# A nanobody on a monooxygenase's helical face

How does a binder cover a surface that is both greasy and charged? The site on this target, an antibiotic biosynthesis monooxygenase from Streptosporangiales, is mostly helical and mixes small nonpolar side chains with arginines. Each arginine offers a positive tip and a hydrocarbon stem, so it can take polar or nonpolar partners.

The target, possibly one domain of the full protein: MLAVTKHTVSAADEAGFLERAGELVDALRPCHGHVATKIARAADEPSQWLIVSEWENVGSYRRALSAYDVRVRAVPLLATAHDEPSAYEVLLDTETGSRSSDRAQ

The starting nanobody: EVQLVESGGGLVQPGGSLRLSCTASGMISDFLFMGWYRQAPGNQRELAATIFSDDGTDYADSVKGRFTISRDKNTVYLQMNSLKPEDTAVYYCHLLLLSEDKLLAHYWGQGTQVTVSS

The predicted pose of the binder on its target:
Amino acid sequence: MLAVTKHTVSAADEAGFLERAGELVDALRPCHGHVATKIARAADEPSQWLIVSEWENVGSYRRALSAYDVRVRAVPLLATAHDEPSAYEVLLDTETGSRSSDRAQ
Amino acid sequence: EVQLVESGGGLVQPGGSLRLSCTASGMISDFLFMGWYRQAPGNQRELAATIFSDDGTDYADSVKGRFTISRDKNTVYLQMNSLKPEDTAVYYCHLLLLSEDKLLAHYWGQGTQVTVSS
């Protein structure tokens, strides 16, 4: 599954946002079920940023959000997200075989 | 459903004090983040103070030492001391909740005006 949050970040706040994003990544990385996290900025709208994290399932993401370390180090940044749907089921994935290869056969 | 009711704003002289309160109706026993944002005219909404579920707190540098956030059950307070004209803004209570229907559920108050003017 993908957790996706969108943020509006002014040019003056970019360095601070990236520093806090580093704390978020460090908090999420050791969580059970965490696959990857990416911080991205819209190529044609530099004030619009994404935090995208991939998790084995919704349950692992939900448990991570309840962990103390994540609540202190990651949730403050996530709280600045736009009020939009943030948890997505992956319905089509061209890399499913590579990530799910333990059951490929 | 959660609703946030804010109170305590108003007009005050520089150096004065105000105490904002925000009461959440509904179940908030497992909140992730509760805090106060502020927005001055022409500016983006910014985080002023926050309290976490373990009662840890964090503050914007511009208010550190002057503002104190605290919580009693469903109510969060912002004590604002040594107020400056730069603190003039609409103050919004914010709740981030881990819910069954939404993983990250945002709730906002309607806003309360704080005006610091001589």

All structures and binding outcomes here are computed, and none comes from an experiment. Residues are numbered sequentially along each chain, without an antibody numbering scheme. A script picks the replacements, and each mutant is built from and compared with the baseline, the best design so far. Every replacement is in the binder, nearly all in or beside its binding loops, CDR1, CDR2 and CDR3.

## Around the target's Arg62 and Arg71

We begin with Asp54Asn and Leu98Phe. In CDR2, Asp54 hydrogen-bonds to the target's Tyr68, while in CDR3, Leu98 rests against the target's Arg62 and Leu65. Given both replacements, the binder is predicted to bind worse. No reliable placement on the target emerges, so there are no new contacts to read. The phenyl ring may be too bulky, but either change could be responsible.

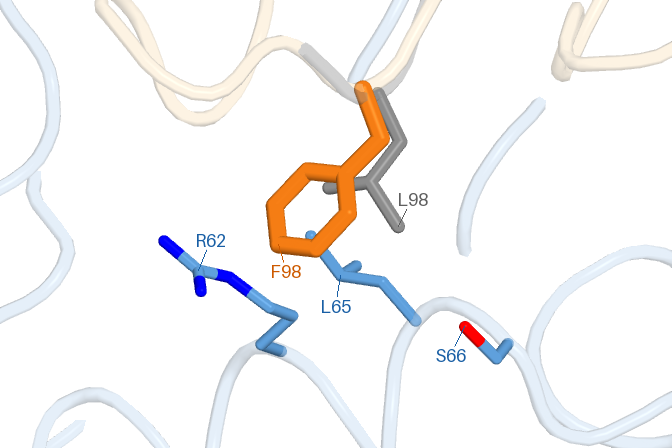
Leu98Phe beside Arg62, Leu65 and Ser66, with the old side chain gray, the new one orange and target residues blue. Only one of the repeated predictions is pictured each time, with dashes for its possible hydrogen bonds; the description keeps to bonds found in a majority of the models.

Ser53Gln and Ser99Ile replace two small polar residues. Ser53 hydrogen-bonds to the target's Arg71, and Ser99 uses its backbone to bond to Arg62. After these replacements, the binder is expected to bind more loosely. Its position is again uncertain, perhaps because larger side chains crowd the arginines.

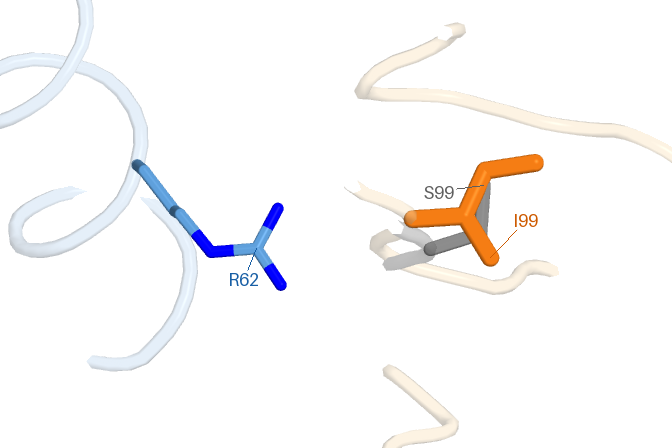
Ser99Ile next to the target's Arg62.

Phe31Val and Leu32Pro fall in CDR1, where Phe31 only grazes the target's Arg71 and Leu32 lies against it. Owing to this pair, the modelled complex weakens. It has no dependable geometry. Proline restricts the backbone and could reshape the loop, though its effect is not isolated.

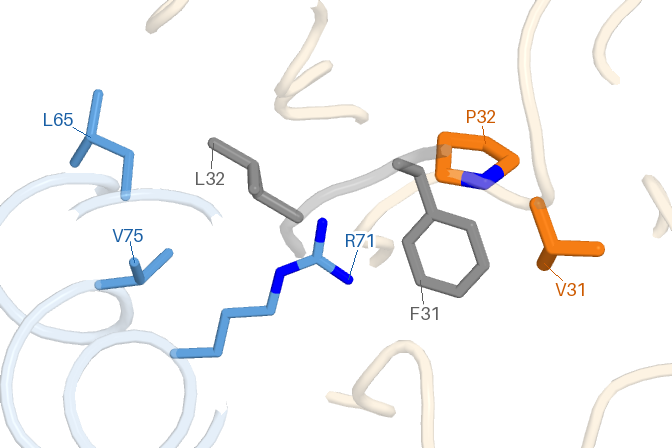
Leu32Pro and Phe31Val, overlaid on the earlier design's pose, near the target's Leu65, Arg71 and Val75.

## The patch from Val75 to Ala79

Phe33Trp enlarges a CDR1 ring that sits on the target's Pro76 and Ala79. Predicted affinity diminishes relative to the baseline. The mutant finds no convincing fit, and a plausible reason is that these small helix residues offer no pocket for an indole.

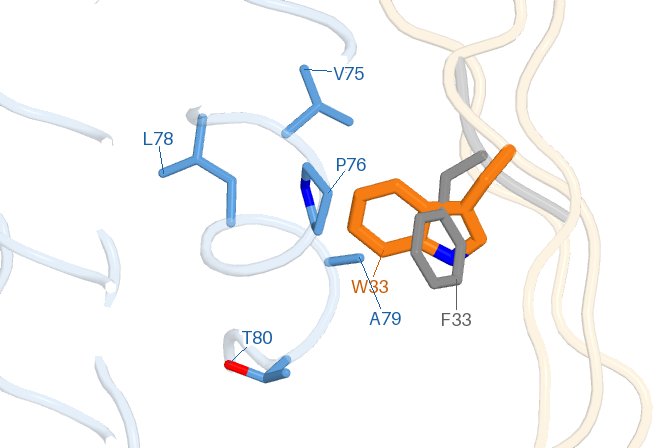
Phe33Trp, overlaid on the earlier design's pose, facing the target's Val75, Pro76, Leu78, Ala79 and Thr80.

Phe33Leu puts a smaller, aliphatic side chain over the same Pro76 and Ala79. Adding it should make predicted binding tighter, and this mutant becomes the baseline. Leu33 keeps Ala79 but leaves Pro76, and the binder's His94 also eases away from Ala79. Lost contacts do not explain a gain, but leucine ahead of phenylalanine ahead of tryptophan suggests that space is limited.

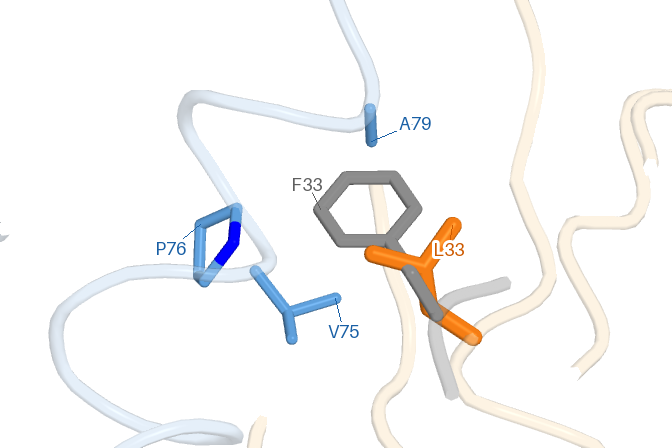
Phe33Leu with the target's Val75, Pro76 and Ala79.

Next come Leu32Ile and Phe52Gly. Leu32 now touches the target's Arg71 and Val75, and Phe52 in CDR2 covers Pro76. With both replacements, the binder is predicted to bind far worse. No trustworthy complex results. Glycine removes the ring entirely and isoleucine moves a branch toward the backbone, so either could spoil the nonpolar fit.

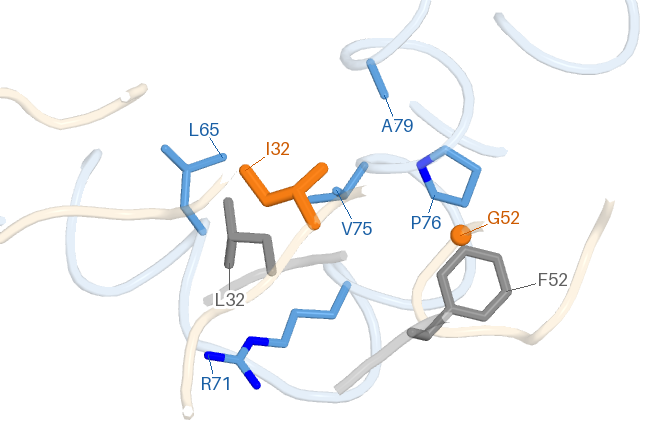
Leu32Ile and Phe52Gly near the target's Arg71, Val75, Pro76 and Ala79.

Leu32Gly and Leu96Phe alter the leucine on the target's Arg71 and Val75 and a CDR3 leucine on Ala79. After this pair, the binder is expected to bind much more loosely. Its placement is unresolved. One change may leave a hole while the other overfills a neighboring space.

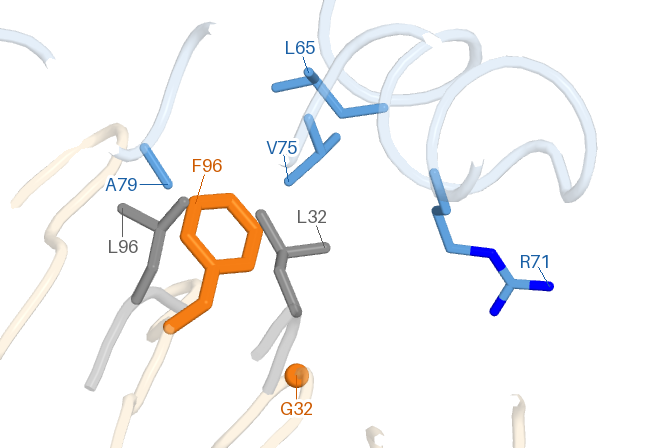
Leu96Phe and Leu32Gly with the target's Leu65, Arg71, Val75 and Ala79.

## Across the face, from Val58 to Ala79

Ser99Val and Leu103Ile both lie in CDR3. Ser99 now only brushes the target's Arg62, whereas Leu103 nestles among Val58, Tyr61, Arg62 and Ala87. Owing to these replacements, the computed complex weakens. Val99 makes a backbone hydrogen bond to Arg62, but Ile103 loses that arginine while keeping its other neighbors. Leucine's shape may fill this spot better, although valine could share the blame.

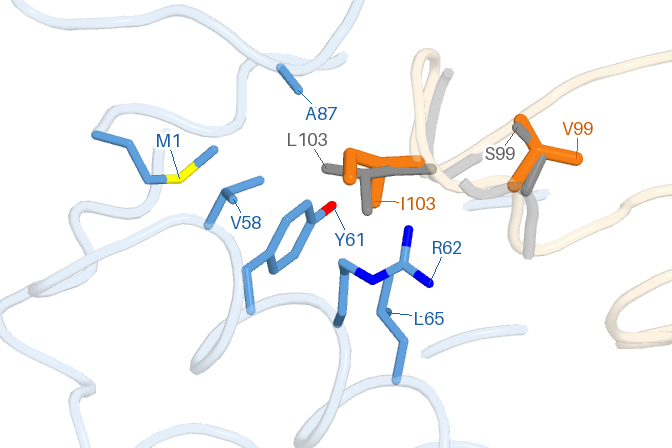
Leu103Ile and Ser99Val near the target's Val58, Tyr61, Arg62, Leu65 and Ala87.

Asp54Lys reverses the charge of a residue that both touches and hydrogen-bonds to the target's Tyr68. Predicted affinity stays about level, and the baseline is kept. Lys54 still leans on Tyr68 but loses the bond and brings positive charge near Arg71, while the binder's Leu98 picks up the target's Ser66. Either the effects offset each other or the acid contributes little.

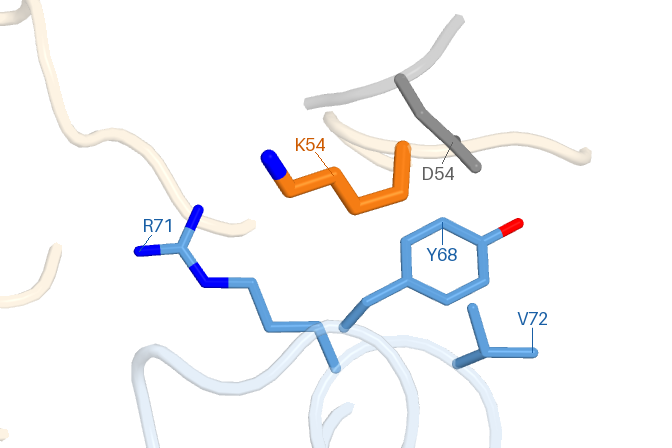
Asp54Lys among the target's Tyr68, Arg71 and Val72.

Asp58Asn neutralizes a CDR2 residue with no persistent target contact. Adding it should make little difference to predicted binding, and it is not carried forward. Asn58 is just as detached, which probably explains the indifference.

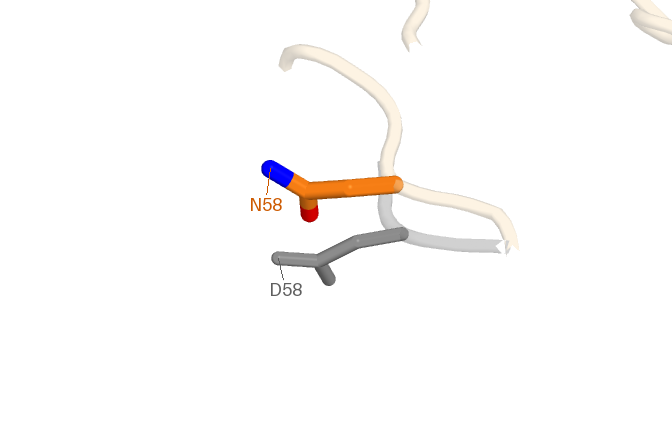
Asp58Asn, with no target residue close enough to draw.

Leu32Ile and Leu96Ile swap isomers where the binder meets the target's Arg71 and Val75, and Ala79, respectively. Given both, the binder is predicted to bind far worse. It settles into no reliable orientation. Size and hydrophobicity hardly change, so side-chain shape or backbone preference probably matters at one or both positions.

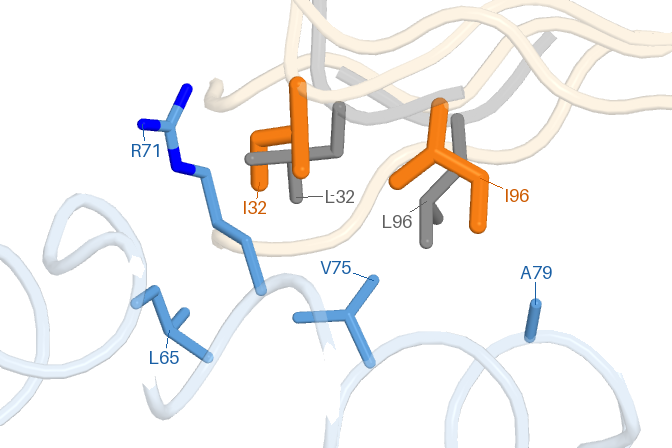
Leu32Ile and Leu96Ile beside the target's Leu65, Arg71, Val75 and Ala79.

Leu33Trp comes with Glu100Ser. Leu33 contacts the target's Ala79, and Glu100 in CDR3 bonds through its backbone to Arg62. After these replacements, the binder is expected to bind far more loosely. The arrangement is too uncertain to interpret. Tryptophan at 33 is already unfavorable alone, making it the likelier cause, but serine is not cleared.

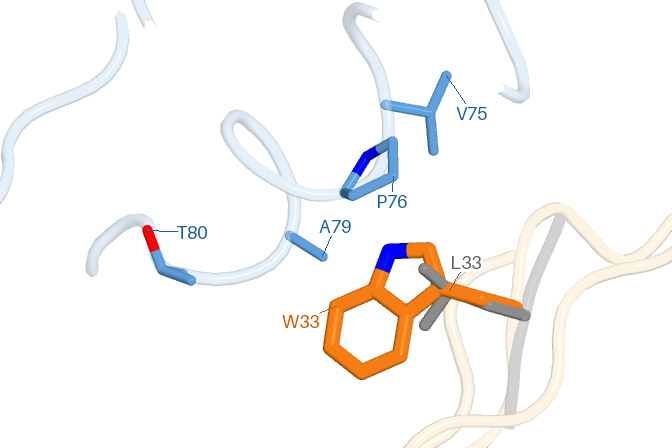
Leu33Trp, overlaid on the earlier design's pose, opposite the target's Val75, Pro76, Ala79 and Thr80.

Asp54Phe and Glu100Asp change the acid that bonds to the target's Tyr68 and the one whose backbone bonds to Arg62. Owing to this pair, the modelled complex strengthens, and the mutant becomes the baseline. Phe54 spreads over Tyr68, Arg71 and Val72, and Asp100 forms a salt bridge with Arg62. Elsewhere, the binder's Leu98 gains Ser66 and its Ser53 loses the bond to Arg71. Broader nonpolar cover and the ion pair could each help.

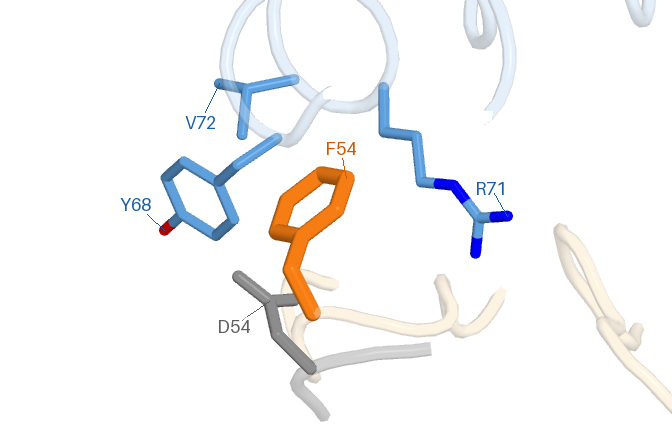
Asp54Phe with the target's Tyr68, Arg71 and Val72.

Phe31Ile and Asp100Tyr replace the ring that skims the target's Arg71 and the acid paired with Arg62. Predicted affinity improves, giving a new baseline. Ile31 remains peripheral, while Tyr100 lies against Arg62 and bonds to it through the backbone. The salt bridge is therefore dispensable here. An aromatic ring may suit an exposed arginine better than an acid that must shed water, though Ile31 could also contribute.

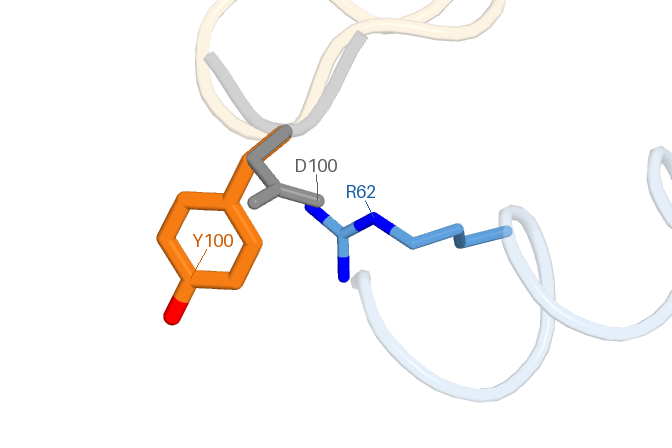
Asp100Tyr beside the target's Arg62.

Ser53Ala removes a hydroxyl that, in this baseline, again hydrogen-bonds to the target's Arg71. Adding this replacement should make predicted binding tighter, and it joins the baseline. Ala53 now sits against Arg71, which Phe54 releases. The binder's Leu33 engages Val75 and Ala79, and its Phe52 reaches Val72. A small nonpolar residue seems to let the loops settle, outweighing a bond that must compete with water.

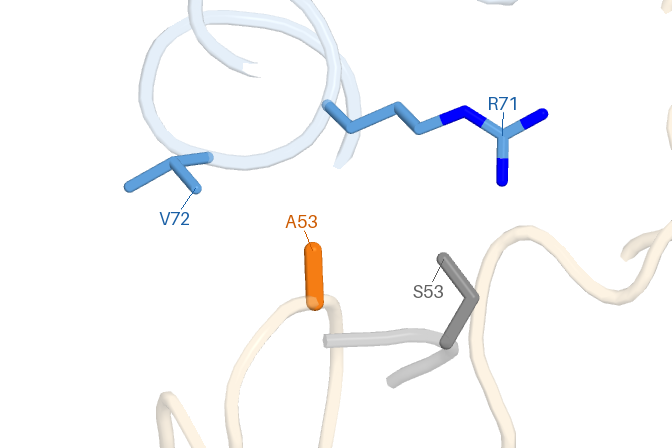
Ser53Ala near the target's Arg71 and Val72.

## CDR3 and its neighbors, around Leu65

Leu104Phe enlarges a CDR3 residue resting on the target's Leu65. Given this replacement, the binder is predicted to bind far worse. Phe104 keeps Leu65 and reaches Leu78, but the binder's Tyr100 no longer lies against Arg62. The ring may push the loop out of place, so a new contact need not be a gain.

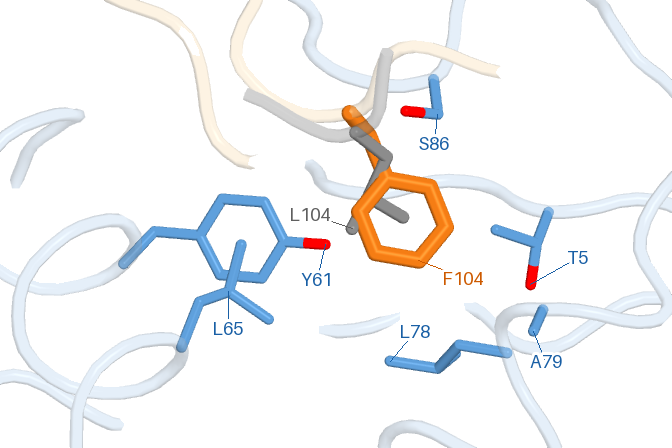
Leu104Phe among the target's Thr5, Tyr61, Leu65, Leu78, Ala79 and Ser86.

His94Ser shortens a residue at the base of CDR3 that makes only glancing contact with the target's Ala79. After this replacement, the binder is expected to bind much more loosely. Ser94 has no lasting target contact, but so small a loss hardly explains the result. Histidine may support the binder's own loops.

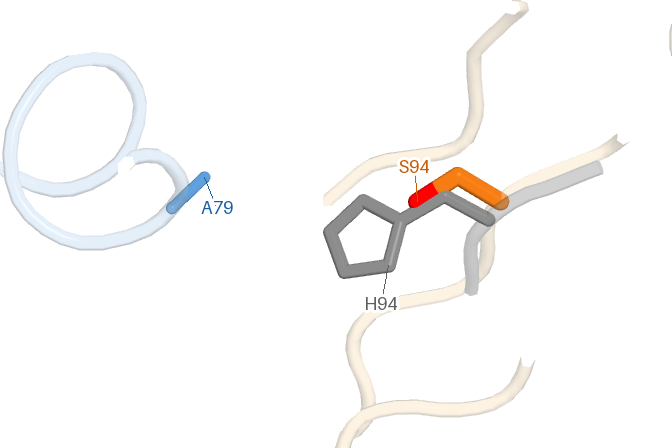
His94Ser near the target's Ala79.

Phe52Tyr adds a hydroxyl to the ring on the target's Val72 and Pro76, and Leu98Lys charges the side chain on Arg62, Leu65 and Ser66. Owing to this pair, the computed complex weakens greatly. Tyr52 keeps only Pro76. Lys98 still touches Leu65 and hydrogen-bonds to Ser66 and the backbone of Arg62, but its charge lies near both Arg62 and Arg71.

The binder's Leu33, Ala53 and Tyr100 lose their packing with Val75, Arg71 and Arg62, respectively, although Phe54 gains Arg71 and Leu104 gains Leu78. Repulsion is a plausible cause, but the tyrosine may contribute.

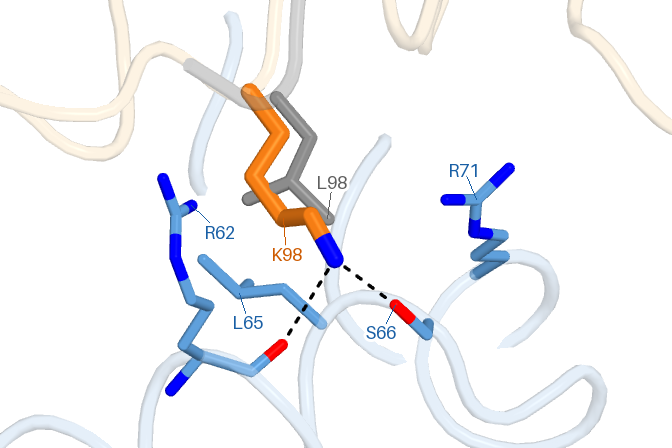
Leu98Lys with the target's Arg62, Leu65, Ser66 and Arg71.

## The whole interface

The best design is the baseline reached with Ser53Ala, which also carries Phe31Ile, Phe33Leu, Asp54Phe and Glu100Tyr. It is predicted to bind far better than the start, with a confidently modelled interface.

Its sequence: EVQLVESGGGLVQPGGSLRLSCTASGMISDILLMGWYRQAPGNQRELAATIFAFDGTDYADSVKGRFTISRDKNTVYLQMNSLKPEDTAVYYCHLLLLSYDKLLAHYWGQGTQVTVSS

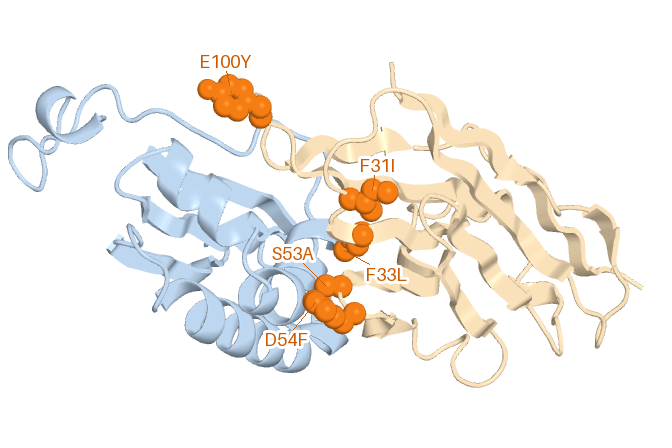
The final complex, with the target pale blue, the binder pale orange and side chains that differ from the start as orange spheres.

The predictions favor closely fitted nonpolar cover. Over the target's Val75 to Ala79, that means leucines at binder positions 32, 33 and 96 and phenylalanine at 52. Around the target's Arg62 and Leu65, it means leucines at 98, 103 and 104. The binder's His106 meets Ala79 and Asp83, and His94 is worth keeping despite its slight contact.

The target's Arg71 suits a small alanine at binder position 53. Aromatic rings appear to suit position 54, over Tyr68 and Val72, and position 100, against Arg62, though each arrives with another replacement. The binder's Asp30 and Asp58 form salt bridges with Arg71 and Arg20 in the final model, but neither bridge is shown to matter.

The clearest things to avoid are tryptophan at 33, phenylalanine at 104 and serine at 94. Paired replacements also caution against isoleucine in place of the contacting leucines, glycine at 32 or 52, and positive charge at 98, between the target's arginines.